# Minibinder variants against the ATP synthase epsilon chain

The target is the ATP synthase epsilon chain from Thermodesulfobacteriota.

Target sequence: MRLKILVPAGLFLDRPVDKILAESTQGGFCLLPKHIDMASALAPGILTYVAGGEPHHLALNGGVLVKKGDAVRISSRAAVAGGLGELEAQVLRMQKEAAEAENSARKAVAKLEAGFVRTLIKVETA

Starting binder: MIYELTFKNGSKVKAKKLGVMEPDIGAAFYKKLEDGSEFDLYLFRNDDNPDEYTLVIDLFGKLKFFVVVKVERID

The two are predicted to dock like this:
């Protein structure tokens, strides 16, 4: 199974992995090579992957994970590698920022008449 | 950099690209509306149909999926 992680600066990670543990907005989940195809919204949290028999930890600032066959692709606003203790502080900051962004999005709901959102709705229903 | 994304039904949206376009994954885009609303748009490569992309947007806590047939820089 091959894990690729894209962040704004470029490709953060591209390597073969045996296992991925990730945090979705609906809770934690595990991916193995034979897991069915899926997509998930990621919460700010720690992703752990196993490669070469060793666990590796990343903090991800949300994003989307798509698994198709043996390919696992993640796009995230930010990724940081490190030890779990160090990453916990990063995740707390990311979670606070995400809560603030959610408040801004609630204000935008009243403006669903925006041309951009209306276009997306039209494409979805066609 | 400003890009225009064309959907399968011919509709188009404009968004600012966030960072680089990666051939095996795709790209991320950003849309800010005049009222300050912000949206992250995630473009992923479609391995089964290389002429198409899947655009994934988190709209109000739910992922929405769209087929994009054209991605063009317009600035």
């Amino acid at each position: 199974m091959r894990l690729k992680i894209l962040v704004p600066a470029g490709l953060f990670l591209d390597r073969p992995v045996d296992k991925i543990l990730a945090e979705s907005t609906q809770g934690g989940f595990c991916l193995l090579p034979k897991h069915i195809d899926m997509a998930s919204a990621l919460a700010p949290g720690i992703l752990t992957y196993v490669a070469g028999g060793e666990p590796h930890h990343l903090a991800l600032n949300g994003g989307v994970l798509v698994k198709k066959g043996d390919a696992v692709r993640i796009s995230s606003r930010a990724a940081v590698a490190g030890g779990l203790g160090e990453l916990e502080a990063q995740v707390l900051r990311m979670q606070k920022e995400a809560a603030e962004a959610e408040n801004s999005a609630r204000k935008a709901v009243a403006k669903l008449e925006a041309g951009f959102v209306r276009t997306l709705i039209k494409v979805e229903t066609a | 950099m400003i890009y225009e994304l064309t959907f399968k039904n011919g509709s188009k949206v404009k968004a600012k690209k966030l960072g680089v376009m990666e051939p095996d994954i795709g790209a991320a885009f950003y849309k800010k509306l005049e009222d300050g609303s912000e949206f992250d748009l995630y473009l992923f490569r479609n391995d089964d149909n290389p002429d198409e992309y899947t655009l994934v947007i988190d709209l109000f806590g739910k992922l929405k999926f769209f087929v994009v047939v054209k991605v063009e820089r317009i600035d």

Every structure and outcome here is a prediction, and none rests on a binding measurement.

## Design 1

V13K/V20L/A27R ranks worse than the start, which remains the working design. In the starting binder, Val13 lies against target Phe116 and Thr119, Val20 makes a backbone hydrogen bond with target Pro8, and Ala27 grazes target Leu6. The variant cannot be placed reliably. New charges beside nonpolar surfaces may be the trouble, but no change is isolated.

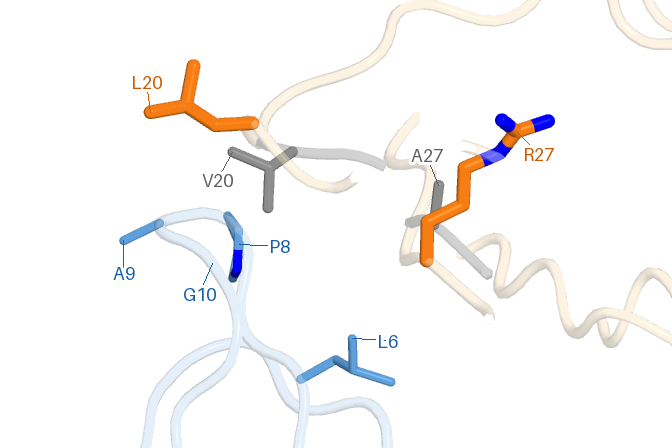
V20L/A27R near target Leu6, Pro8 and Gly10, with old side chains gray, new ones orange and target residues blue. Each close-up shows one of several predicted models, with close polar atoms joined by dashes; only those that persist from model to model count as bonds in the text.

## Design 2

I57L/D58P is predicted to be advantageous and becomes the working design. In binder strand 5, Asp58 has no lasting contact, whereas Pro58 rests on target Val64. Binder Leu57 touches target Leu120 less than isoleucine does, and Val20 loses its backbone bond to target Pro8. A nonpolar ring plausibly suits the valine better than a carboxylate, though the two changes cannot be separated.

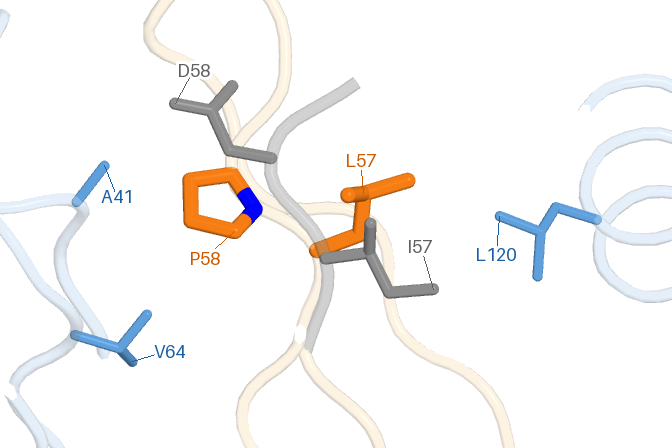
I57L/D58P with target Ala41, Val64 and Leu120.

## Design 3

V13W ranks far worse than the working design. In binder strand 2, valine fits against target Phe116 and Thr119, while tryptophan meets target Ala108 and Leu112 instead. The whole binder shifts, and its Phe7 leaves target Leu120 and Val123. The indole is probably too large for the original fit along this helix.

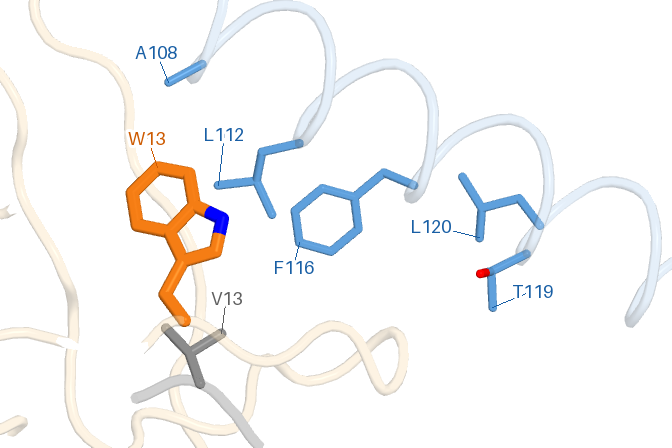
V13W with target Ala108, Leu112, Phe116 and Thr119.

## Design 4

D47Y/P58Y is predicted to be highly damaging. It removes the salt bridge from binder loop residue Asp47 to target Arg73 and puts a large aromatic where proline meets target Val64. No dependable complex emerges, so lost charge pairing and crowding both remain possible causes.

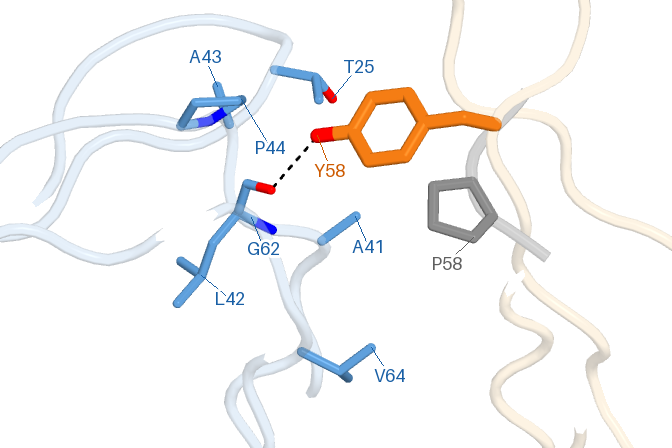
P58Y with target Thr25, Ala41, Pro44 and Val64.

## Design 5

I25E/G61Y is far inferior by the score. Binder Ile25, in strand 3, nestles against target Lys4, Leu6 and Arg73, and the backbone of binder Gly61 hydrogen-bonds to target Thr25. The variant's placement is uncertain. Glutamate may sacrifice useful nonpolar packing despite its basic neighbours, or tyrosine may crowd the loop.

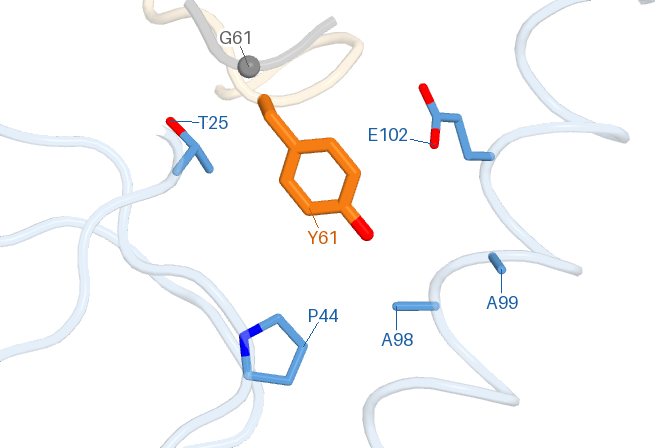
G61Y with target Thr25, Pro44 and Glu102.

## Design 6

With A28N/G61L, the binder ranks worse. Its Leu61 keeps the backbone bond to target Thr25 and adds packing there. Binder Ala28 only skims target Ser75, and Asn28 brushes a wider patch, including target Val7 and Pro8, without settling on it. Binder Phe39 also loses target Val117. An amide may suit the patch poorly, but either change could be responsible.

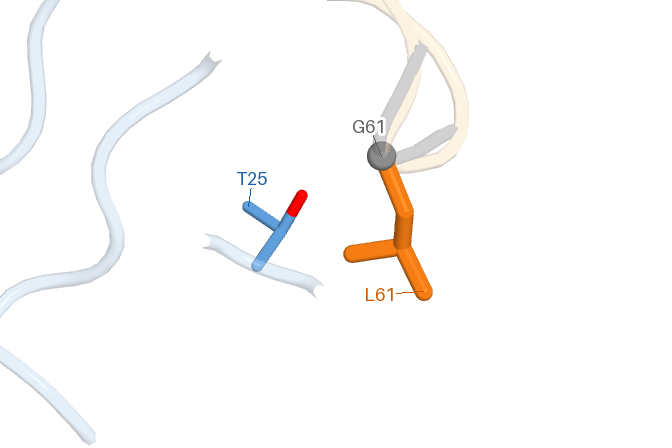
G61L beside target Thr25.

## Design 7

L57D alone is predicted to be severely damaging. Binder Leu57 makes only light contact with target Leu120, yet with aspartate there is no trustworthy arrangement of the complex. Burying a charge near that leucine is probably costly, and aspartate may also destabilize the binder's strand.

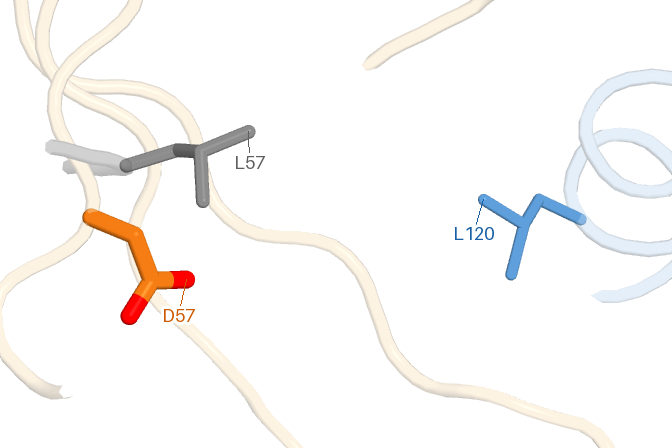
L57D beside target Leu120.

## Design 8

Y42F/D47E/K64D ranks far worse. In the working design, Tyr42 covers target Gly63, Val64 and Ser75, Asp47 pairs with target Arg73, and Lys64 pairs with target Glu124. The new contacts cannot be read with confidence. Reversing the charge opposite the glutamate is a likely cost, although the missing hydroxyl and longer acid may contribute.

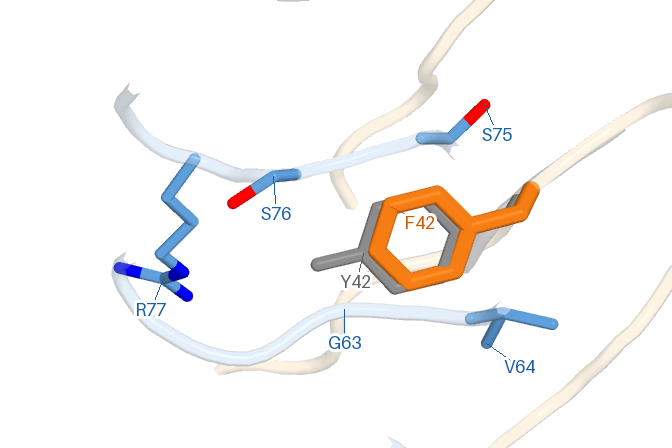
Y42F with target Gly63, Val64 and Ser75.

## Design 9

By the score, L18F/F39H/F44N is greatly inferior. Binder Leu18 sits on target Pro8. In binder strand 4, Phe39 contacts target Ala105, Ala108, Phe116 and Val117, while Phe44 covers target Val64, Val66, Arg73 and Ser75. The variant has no reliable placement, perhaps because both phenylalanines give way to more polar groups facing largely hydrophobic surfaces.

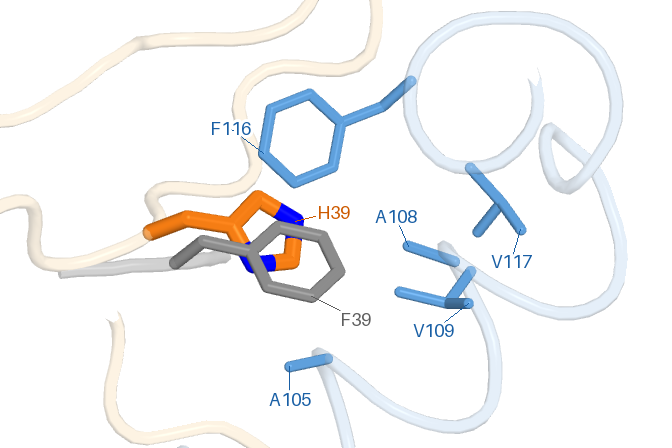
F39H with target Ala105, Ala108, Phe116 and Val117.

## Design 10

R45E ranks worse. The backbone of binder Arg45, in strand 4, hydrogen-bonds to target Arg73, which Glu45 scarcely reaches. Binder Glu22 also loses target Leu11. An acid near arginine looks attractive, but no salt bridge forms, and the change may instead disturb the local backbone fit.

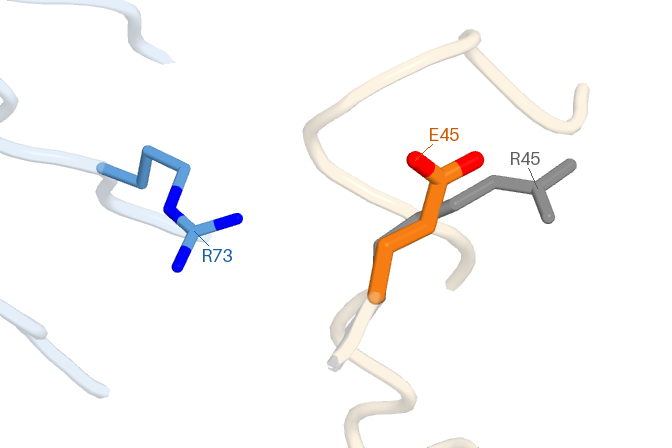
R45E beside target Arg73.

## Design 11

L59G is predicted to be tolerated, ranking about level, and is not carried forward. Binder Leu59, in strand 5, only grazes target Ala105 and Val109, and glycine retains a faint touch on the alanine. Binder Phe60 loses target Ala105 and Arg106, while binder Val20 regains its backbone bond with target Pro8. The leucine appears to contribute little overall.

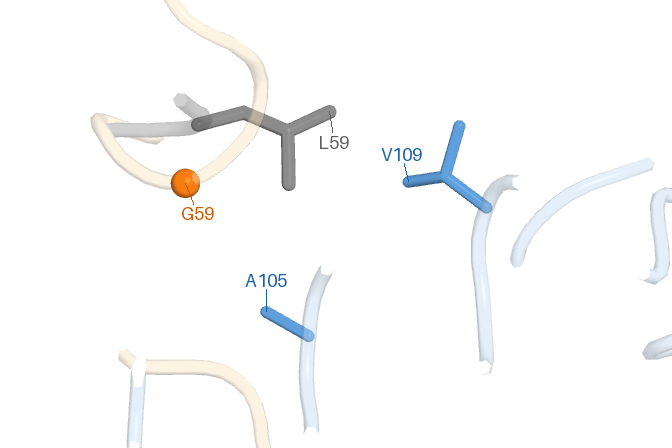
L59G with target Ala105 and Val109.

## Design 12

A28F/F44L/D47E is inferior by the score. Binder Phe28 gains packing across target Leu6, Val7, Pro8, Ser75 and Ser76. However, binder Leu44 hardly reaches the surface that phenylalanine covers, and Glu47 lacks the salt bridge to target Arg73. Binder Asp24 also loses its bonds to target Lys4 and Arg73. These losses seem to outweigh the new packing.

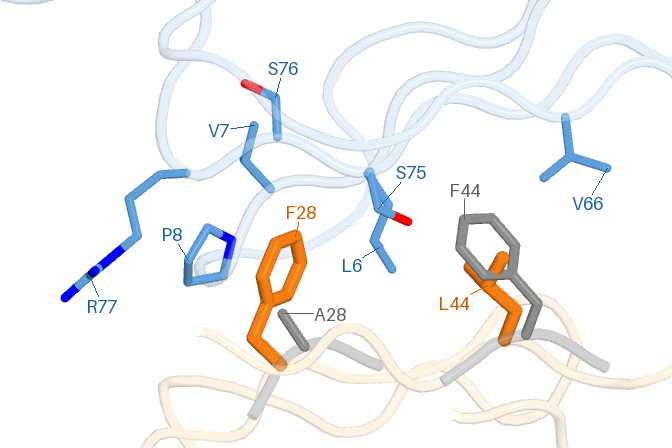
A28F/F44L with target Leu6, Pro8, Val66 and Ser75.

## Design 13

On its own, D24L ranks far worse. Binder loop residue Asp24 forms a salt bridge with target Lys4 and a backbone hydrogen bond to target Arg73. Leucine keeps no stable contact, and nearby binder Glu22 leaves target Leu6 and Leu11. The carboxylate probably anchors the whole loop at this basic site.

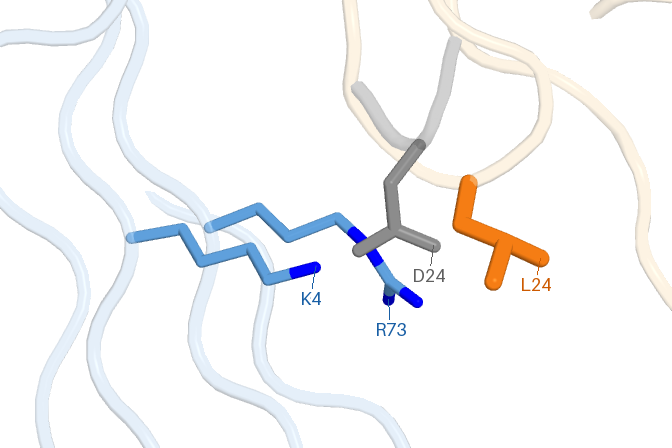
D24L with target Lys4 and Arg73.

## Design 14

V13M/G19R is predicted to be strongly damaging. Methionine lengthens the compact side chain facing target Phe116 and Thr119, and arginine replaces a loop glycine that just brushes target Pro8. The resulting complex is too uncertain to interpret. Crowding is plausible at either site, and at binder position 13 it would agree with V13W.

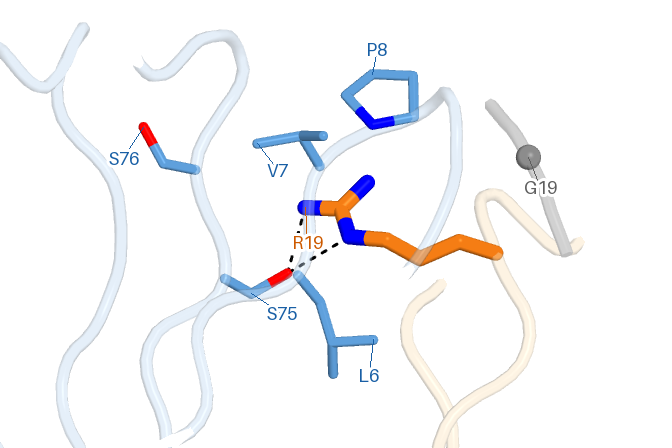
G19R with target Leu6, Val7 and Pro8.

## Design 15

A28I ranks better and joins I57L/D58P in the working design. Where alanine in binder strand 3 hardly reaches target Ser75, isoleucine fits against target Val7, Pro8 and Ser75. Binder Leu18 also gains contact with target Arg77. A branched, nonpolar residue suited to strands appears to fill spare room. Asparagine and phenylalanine come with other changes in designs 6 and 12, so they cannot be compared directly.

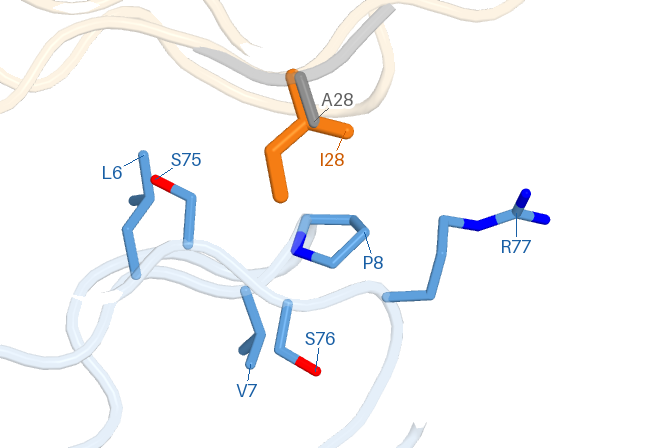
A28I with target Val7, Pro8 and Ser75.

## Design 16

S37N/R45E ranks worse than the new working design. Binder Ser37 hydrogen-bonds to the backbone of target Ser104. Asparagine keeps that bond and adds others to the same residue's side chain and the backbone of target Ala105. Binder position 45 only skims target Arg73 before and after, while binder Ile25 loses its packing there. The contacts do not clearly explain the decline, but R45E is suspect because it also ranks worse alone.

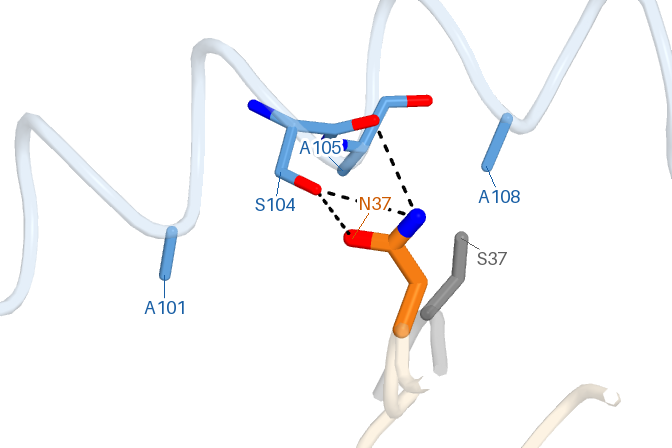
S37N with target Ser104, Ala105 and Ala108.

## Design 17

D35N/F39I/L57I is superior by the score and is carried forward. Binder Asp35 sits near the like charge of target Glu113, whereas neutral Asn35 hydrogen-bonds to the backbone and side chain of target Ser104, whose bond with binder Ser37 is lost. Binder Ile39 keeps target Phe116 but gives up target Ala105. Binder Ile57, the starting residue, restores packing against target Leu120. Reduced repulsion and closer packing may both help, though no change is tested alone.

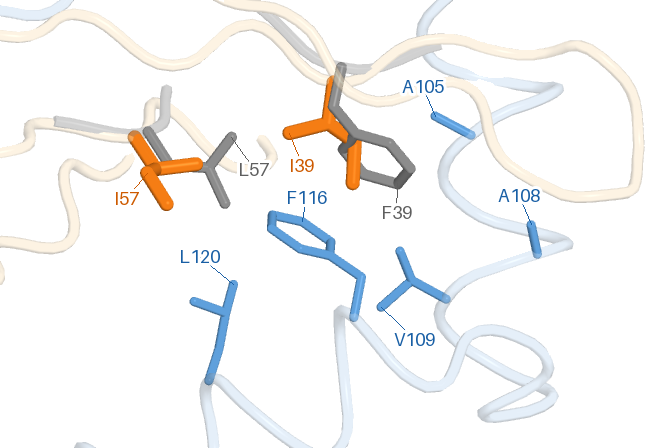
F39I/L57I with target Ala105, Phe116 and Leu120.

## The best-ranked design

Design 17 is the best overall and ranks far better than the start, with a confidently predicted interface. Its net changes are A28I/D35N/F39I/D58P.

Final binder: MIYELTFKNGSKVKAKKLGVMEPDIGAIFYKKLENGSEIDLYLFRNDDNPDEYTLVIPLFGKLKFFVVVKVERID

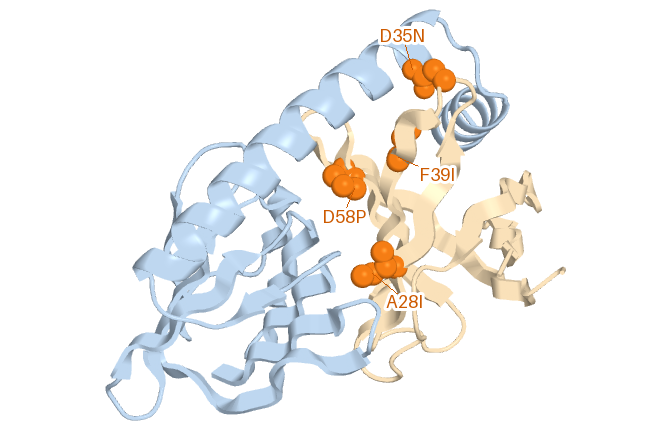
The final complex, with the target pale blue, the binder pale orange and the side chains of A28I/D35N/F39I/D58P as orange spheres.

## What this target wants from a binder

The predictions favor nonpolar coverage of the target helix bearing Phe116, Leu120 and Val123. The binder supplies this through Phe7 and Phe66, a compact valine at 13, and hydrophobic residues at 39 and 57. Over the target strands around Val64 and Ser75, the favored binder has aromatic Tyr42 and Phe44, proline at 58 and isoleucine at 28. Of the retained changes, only A28I shows its benefit in isolation.

Around this core, the predictions favor complementary charges: binder Asp24 with target Lys4, binder Asp47 with target Arg73, and binder Lys64 with target Glu124. The evidence is most direct for Asp24. A neutral hydrogen-bonding residue appears to suit binder position 35, while position 59 can do without its side chain.

The predictions disfavor bulk at binder position 13, an acid at 45 or 57, and a hydrophobic replacement for Asp24. Variants that replace binder Phe44, Asp47 or Gly61 also rank worse, though always alongside other changes. Added contacts do not ensure a better rank when existing packing or charge pairs are lost.